# Changing a nanobody against a winged helix-turn-helix regulator

The target was a winged helix-turn-helix transcriptional regulator from Bacillota.

Target sequence, possibly a single domain: MDPYLASLNEMFTTTYRSVLKVEEVMLRYLSNNSLTISEMHMLESIGKLGGDGTITDIAQDLEITPPSVTMAVKRLEKKGYITKDRSSVDGRRVRVRLTEAGRRAETAHRYFHRQMVRAVAGILEPAEREALLSALGRINEFMRQKVEEYDGARRENA

Starting nanobody, numbered sequentially rather than by an antibody scheme: QVQLQESGGGLVQAGGSLRLSCAASGSTFDLFAMGWYRQAPGKLRELVAAILIFDFIYYADSVKGRFTISRDNAKNTVYLQMNSLKAEDTAVYYCNALTLRGGEEYDYWGQGTQVTVSS

Every structure and every effect on binding described here came from computation, not from measurement.

## Trial 1: F54W/G103E

The calculation favored F54W/G103E over the starting design. In the binder's CDR2 loop, W54 lay against target F112, Q115, M116 and A119, as phenylalanine had, suggesting that this largely nonpolar patch accepted either ring. In CDR3, G103 had only grazed target K21, whereas E103 rested against target R17. Binder L100 gained contact with target V22, while binder I53 and Y58 lost target V22 and Y29, respectively. Neither change could be credited alone, and the variant became the reference.

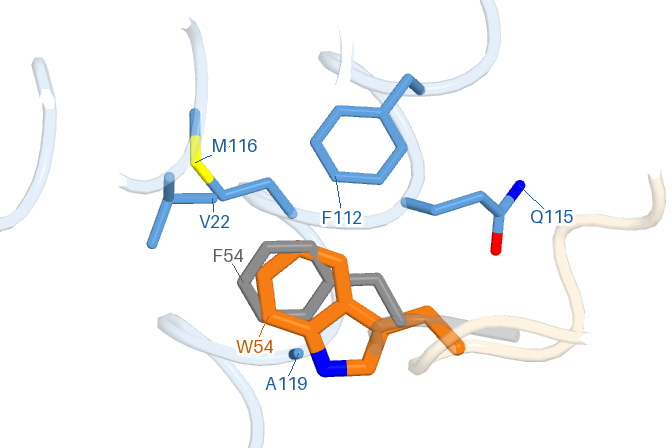
F54W beside target F112, Q115, M116 and A119, with the old side chain gray, the new one orange and target residues blue. The close-ups each come from a single predicted structure, whose polar contacts are dashed; only those that persist from model to model count as bonds in the text.

## Trial 2: F32P/F56W/E103Y

With F32P/F56W/E103Y, predicted affinity decreased sharply, and the reference stood. Binder F32 had covered target V22 and V25, F56 had met target M26, A108, Y111 and F112, and E103 had touched target R17. The variant could not be placed reliably. Losing the ring at 32 or crowding the site at 56 might have been responsible.

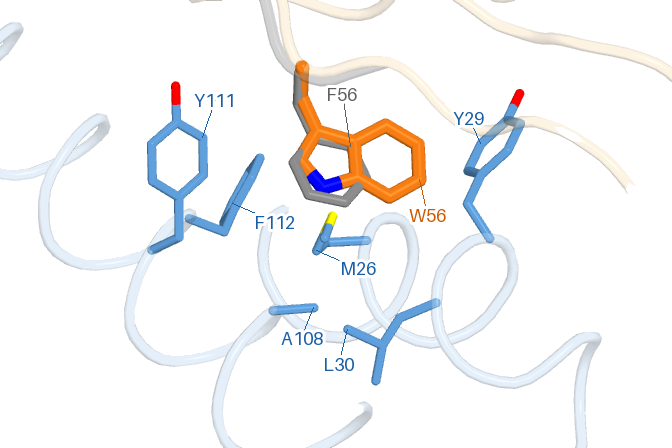
F56W laid onto the reference pose, near target M26, A108, Y111 and F112.

## Trial 3: L52F/E103M

L52F/E103M was strongly disfavored and was dropped. In the reference, binder L52 sat against target Y29 and E103 against target R17, but the variant gave no dependable complex. A rigid phenyl ring may have been too bulky for the leucine's space, although its effect was not isolated.

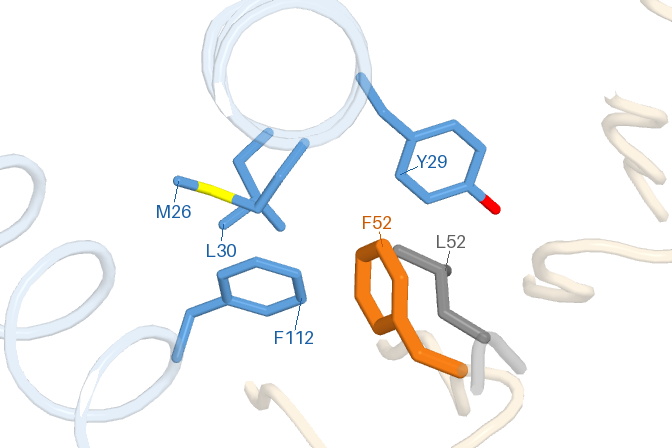
L52F among target M26, Y29, L30 and F112.

## Trial 4: W54F/L100V/D107H

The modelled interface improved with W54F/L100V/D107H, which became the reference. The restored F54 kept the tryptophan's partners. The shorter V100 retained target K21 but gave up V22 and V25, and H107 brushed target Y29, where aspartate had made no steady contact. Binder I53 and L98 gained contact with target V22 and Y29, respectively, while E103 left target R17. Smaller side chains may have let their neighbors settle closer.

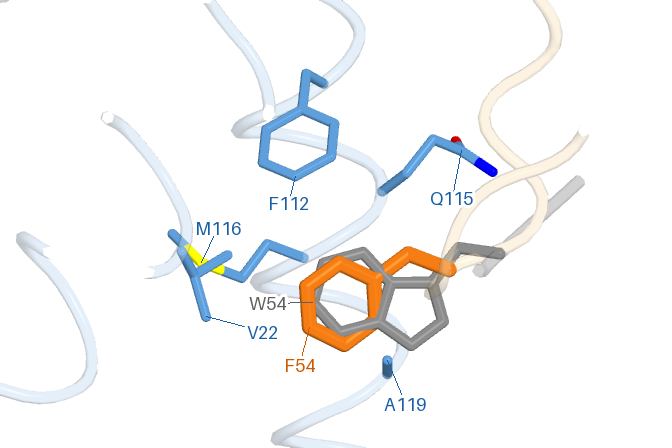
W54F beside target V22, F112, Q115, M116 and A119.

## Trial 5: F32V/F56Y/Y58L

F32V/F56Y/Y58L brought a large decrease in predicted affinity and was not kept. Binder F32 had contacted target V22 and V25, F56 had lain against target Y111 and F112, and Y58 had grazed target Y29. No convincing binding geometry emerged. Possible causes were the loss of aromatic surface and the cost of burying a hydroxyl at 56.

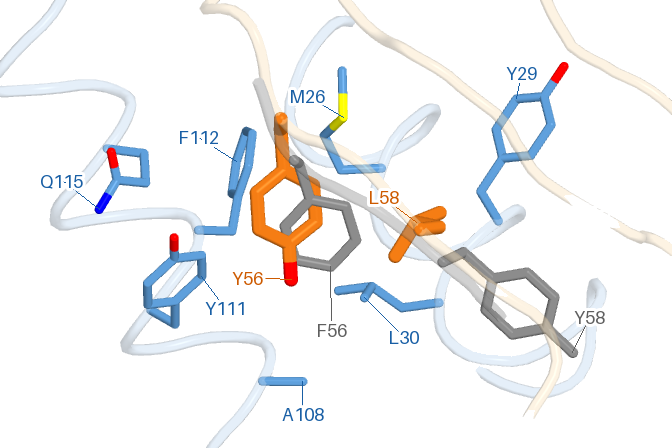
F56Y/Y58L near target Y29, L30, Y111 and F112.

## Trial 6: L52Y/F54D/L98I

After L52Y/F54D/L98I, the modelled interface deteriorated severely, so the reference was retained. Binder L52 and L98 had both adjoined target Y29, with L52 also reaching target M26. The variant's placement was uncertain, but aspartate at 54 would have brought a charge to the patch around target F112 and M116, probably a costly place to shed water.

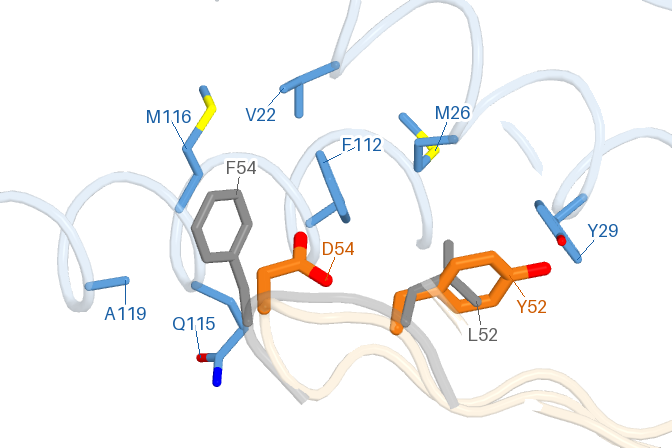
L52Y/F54D laid onto the reference pose, with target M26, Y29, F112 and M116.

## Trial 7: F32Q/I53T/F54P

The calculation heavily disfavored F32Q/I53T/F54P, and the changes were discarded. All three original side chains had converged on target V22. With no trustworthy model of the new complex, the explanation remained an inference: polar replacements would have weakened this hydrophobic cluster, and proline could have distorted CDR2.

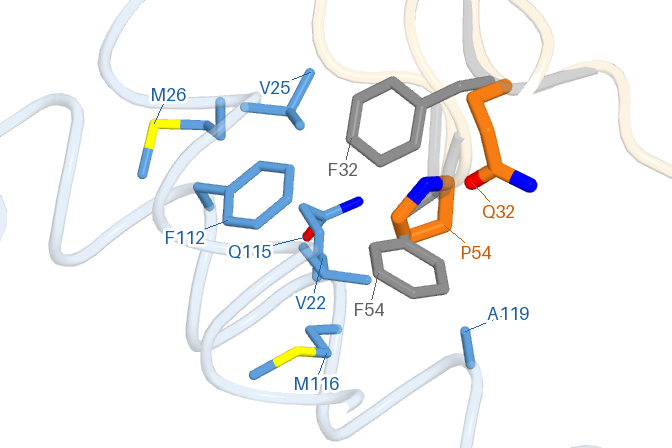
F32Q/F54P laid onto the reference pose, with target V22, V25, F112 and M116.

## Trial 8: F54A/E105Q/H107I

Predicted affinity decreased steeply with F54A/E105Q/H107I, leaving the reference in place. Alanine removed the ring that had covered target F112 and M116, neutral glutamine could not reproduce the salt bridges from binder E105 to target K21 and R28, and isoleucine replaced a histidine at the edge of target Y29. The new contacts could not be established, and any of these changes might have mattered.

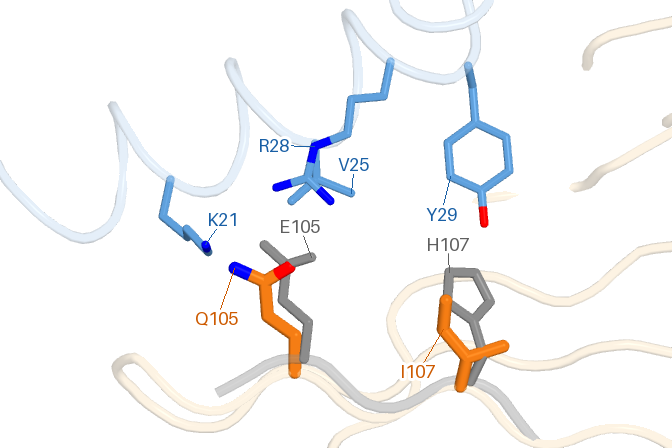
E105Q/H107I laid onto the reference pose, with target K21, V25, R28 and Y29.

## Trial 9: F54K/F56V

F54K/F56V was strongly disfavored by the calculation and was set aside. The binder's two phenylalanines had flanked target F112, with F54 extending to target M116 and A119 and F56 to target Y111. No reliable arrangement was found for the variant. A charged lysine and a short valine probably covered this helical face poorly.

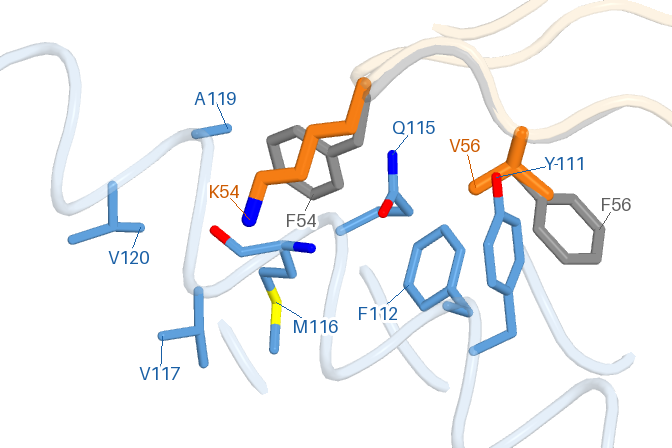
F54K/F56V laid onto the reference pose, with target Y111, F112, Q115, M116 and A119.

## Trial 10: M34T/I57K/Y58W

With M34T/I57K/Y58W, predicted affinity increased, and this variant became the reference. Binder Y58 had only skimmed target Y29, whereas the larger W58 rested on target L30. T34 and K57 lightly touched target Y29 and Y111, respectively, from positions that had lacked steady contacts. Binder F32 gained target M26, I53 gained target F112 and F54 gained target V22, although V100 and E105 lost their packing against target K21. The indole plausibly extended the hydrophobic interface, but it was not tested alone.

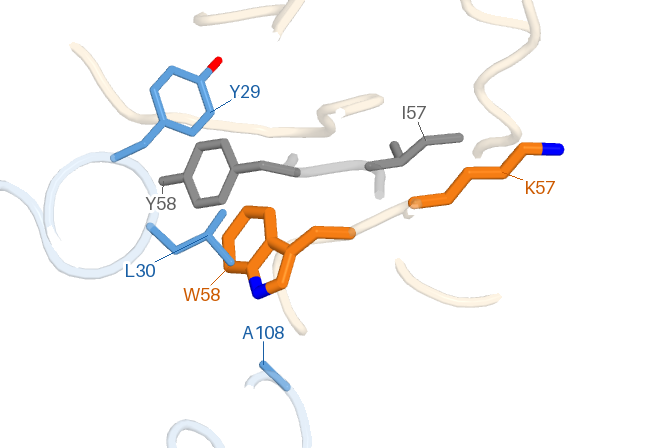
I57K/Y58W near target Y29, L30 and A108.

## Trial 11: T34L/F54L

T34L/F54L made the modelled interface deteriorate greatly and was not carried forward. Binder T34 had been at the fringe of target Y29, while F54 had contacted target V22, F112, Q115, M116 and A119 and formed a backbone hydrogen bond to Q115. The variant had no well-defined placement. Hydrophobicity without a ring may have been insufficient at 54, or leucine may have crowded position 34.

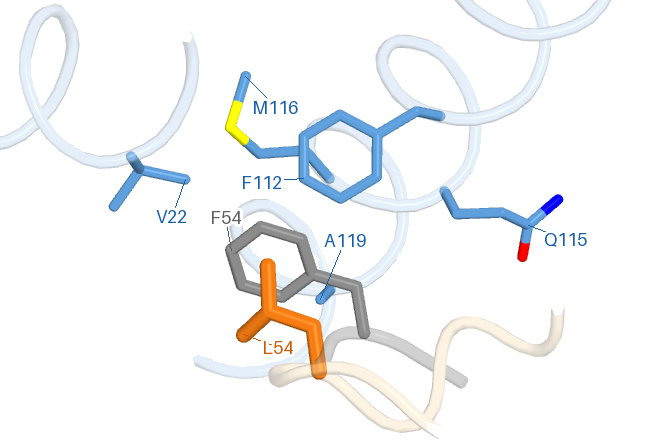
F54L beside target V22, F112, Q115, M116 and A119.

## Trial 12: L31I/E103N/E104R

L31I/E103N/E104R left predicted affinity essentially unchanged, and the reference stayed. Binder positions 31 and 104 made no lasting target contact before or after. N103 merely brushed target K21, with which E103 had formed a salt bridge. Binder G102 lost its backbone hydrogen bond to that lysine, while E105 gained target V25. The lost polar interactions therefore seemed dispensable, or were compensated.

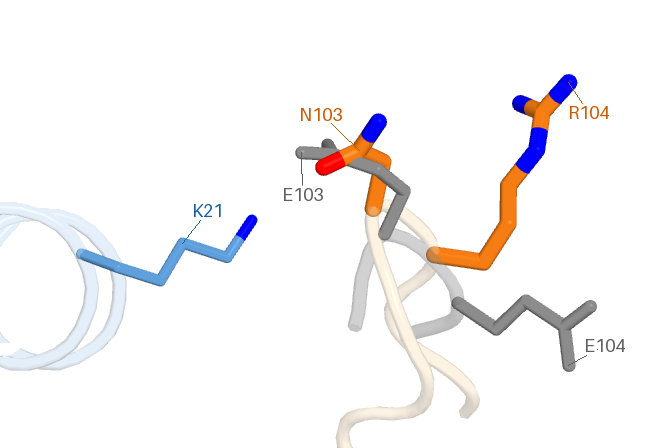
E103N/E104R near target K21.

## Trial 13: D30G/G102D

The calculation disfavored D30G/G102D by a wide margin, and neither change was kept. Binder position 30 had no steady target contact in either form, and D102 lacked the backbone hydrogen bond that glycine had made to target K21. Farther away, binder I53 lost target F112, F56 lost target A108, and F54 lost its hydrogen bond to target Q115. Because glycine permits unusual backbone angles, adding or removing one may have reshaped a loop and shifted the binder.

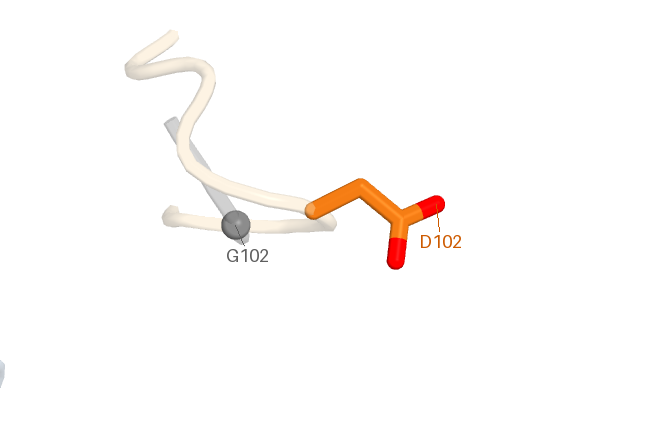
G102D, with no target residue close enough to be drawn.

## Trial 14: L52N/I53L/K57R

With L52N/I53L/K57R, the modelled interface deteriorated sharply, and the reference held. Binder L52 had lain against target M26 and Y29, I53 had bridged target V22 and F112, and K57 had just reached target Y111. The new complex was too uncertain to interpret, although a polar asparagine in the leucine's nonpolar site was a likely liability.

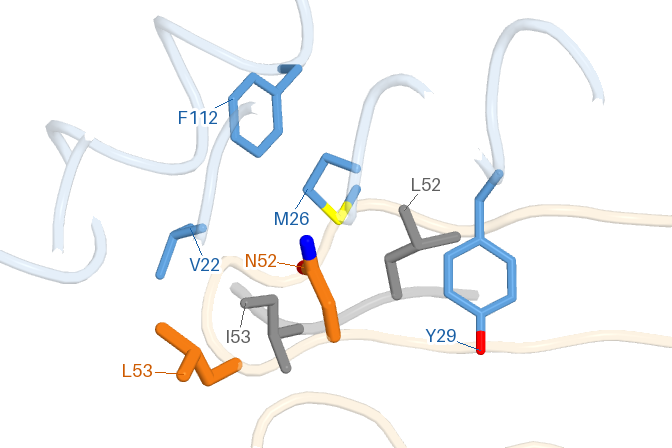
L52N/I53L among target V22, M26, Y29 and F112.

## Trial 15: A33R/D55L

A33R/D55L greatly decreased predicted affinity and was rejected. Binder A33 had sat against target Y29, and D55 had made a backbone hydrogen bond to target Q115. No credible bound orientation was obtained. Arginine may not have fitted the alanine's space, or leucine may have altered the CDR2 turn.

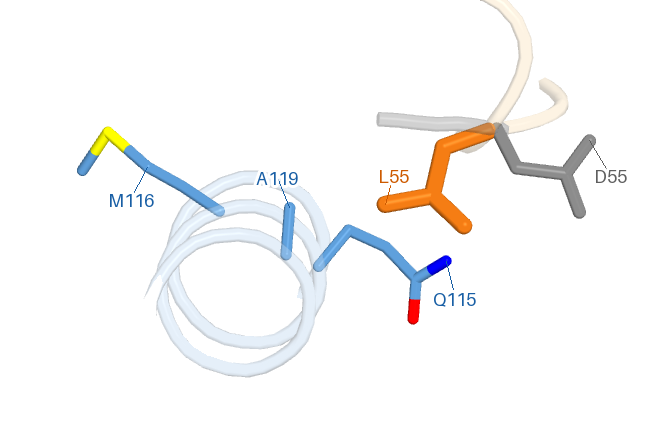
D55L laid onto the reference pose, near target Q115, M116 and A119.

## The resulting design and the target's preferences

The best design was that of trial 10, which differed from the start by M34T/I57K/Y58W/L100V/G103E/D107H. The calculation strongly favored it over the starting nanobody, and its interface was predicted with moderate confidence.

Final sequence: QVQLQESGGGLVQAGGSLRLSCAASGSTFDLFATGWYRQAPGKLRELVAAILIFDFKWYADSVKGRFTISRDNAKNTVYLQMNSLKAEDTAVYYCNALTVRGEEEYHYWGQGTQVTVSS

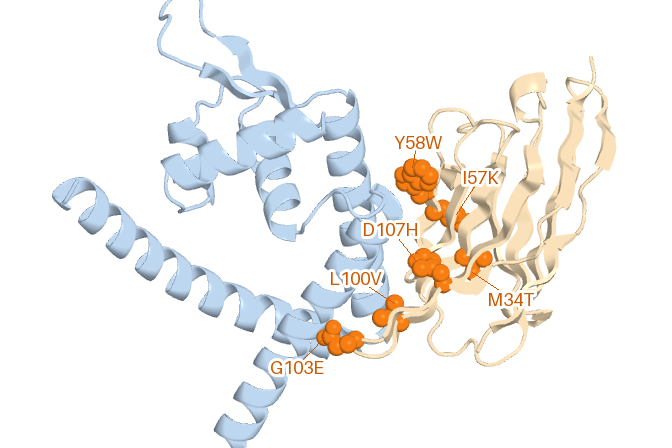
The final complex, with the target pale blue, the binder pale orange and side chains that differ from the start as orange spheres.

The predictions favored a hydrophobic binder surface spanning the target's helices. Aromatic F32 covered target V22, V25 and M26, F54 occupied the patch around target F112 and M116, F56 met target A108, Y111 and F112, and W58 reached target L30. Aliphatic I53 linked target V22 and F112, while binder A33, L47, A50, L52, L98 and H107 surrounded target Y29. At the rim, acidic E105 paired with target K21 and R28, and D61 with target R104. The charge at binder 103 appeared optional.

On the binder, the predictions thus favored phenylalanine or tryptophan at 54, phenylalanine at 32 and 56, leucine at 52, a small residue at 33 and glycine at 102. They argued against putting charged or polar side chains or proline in the hydrophobic core, removing its rings, or enlarging residues 33, 52 and 56. Because every trial combined changes, each of these preferences remained an inference.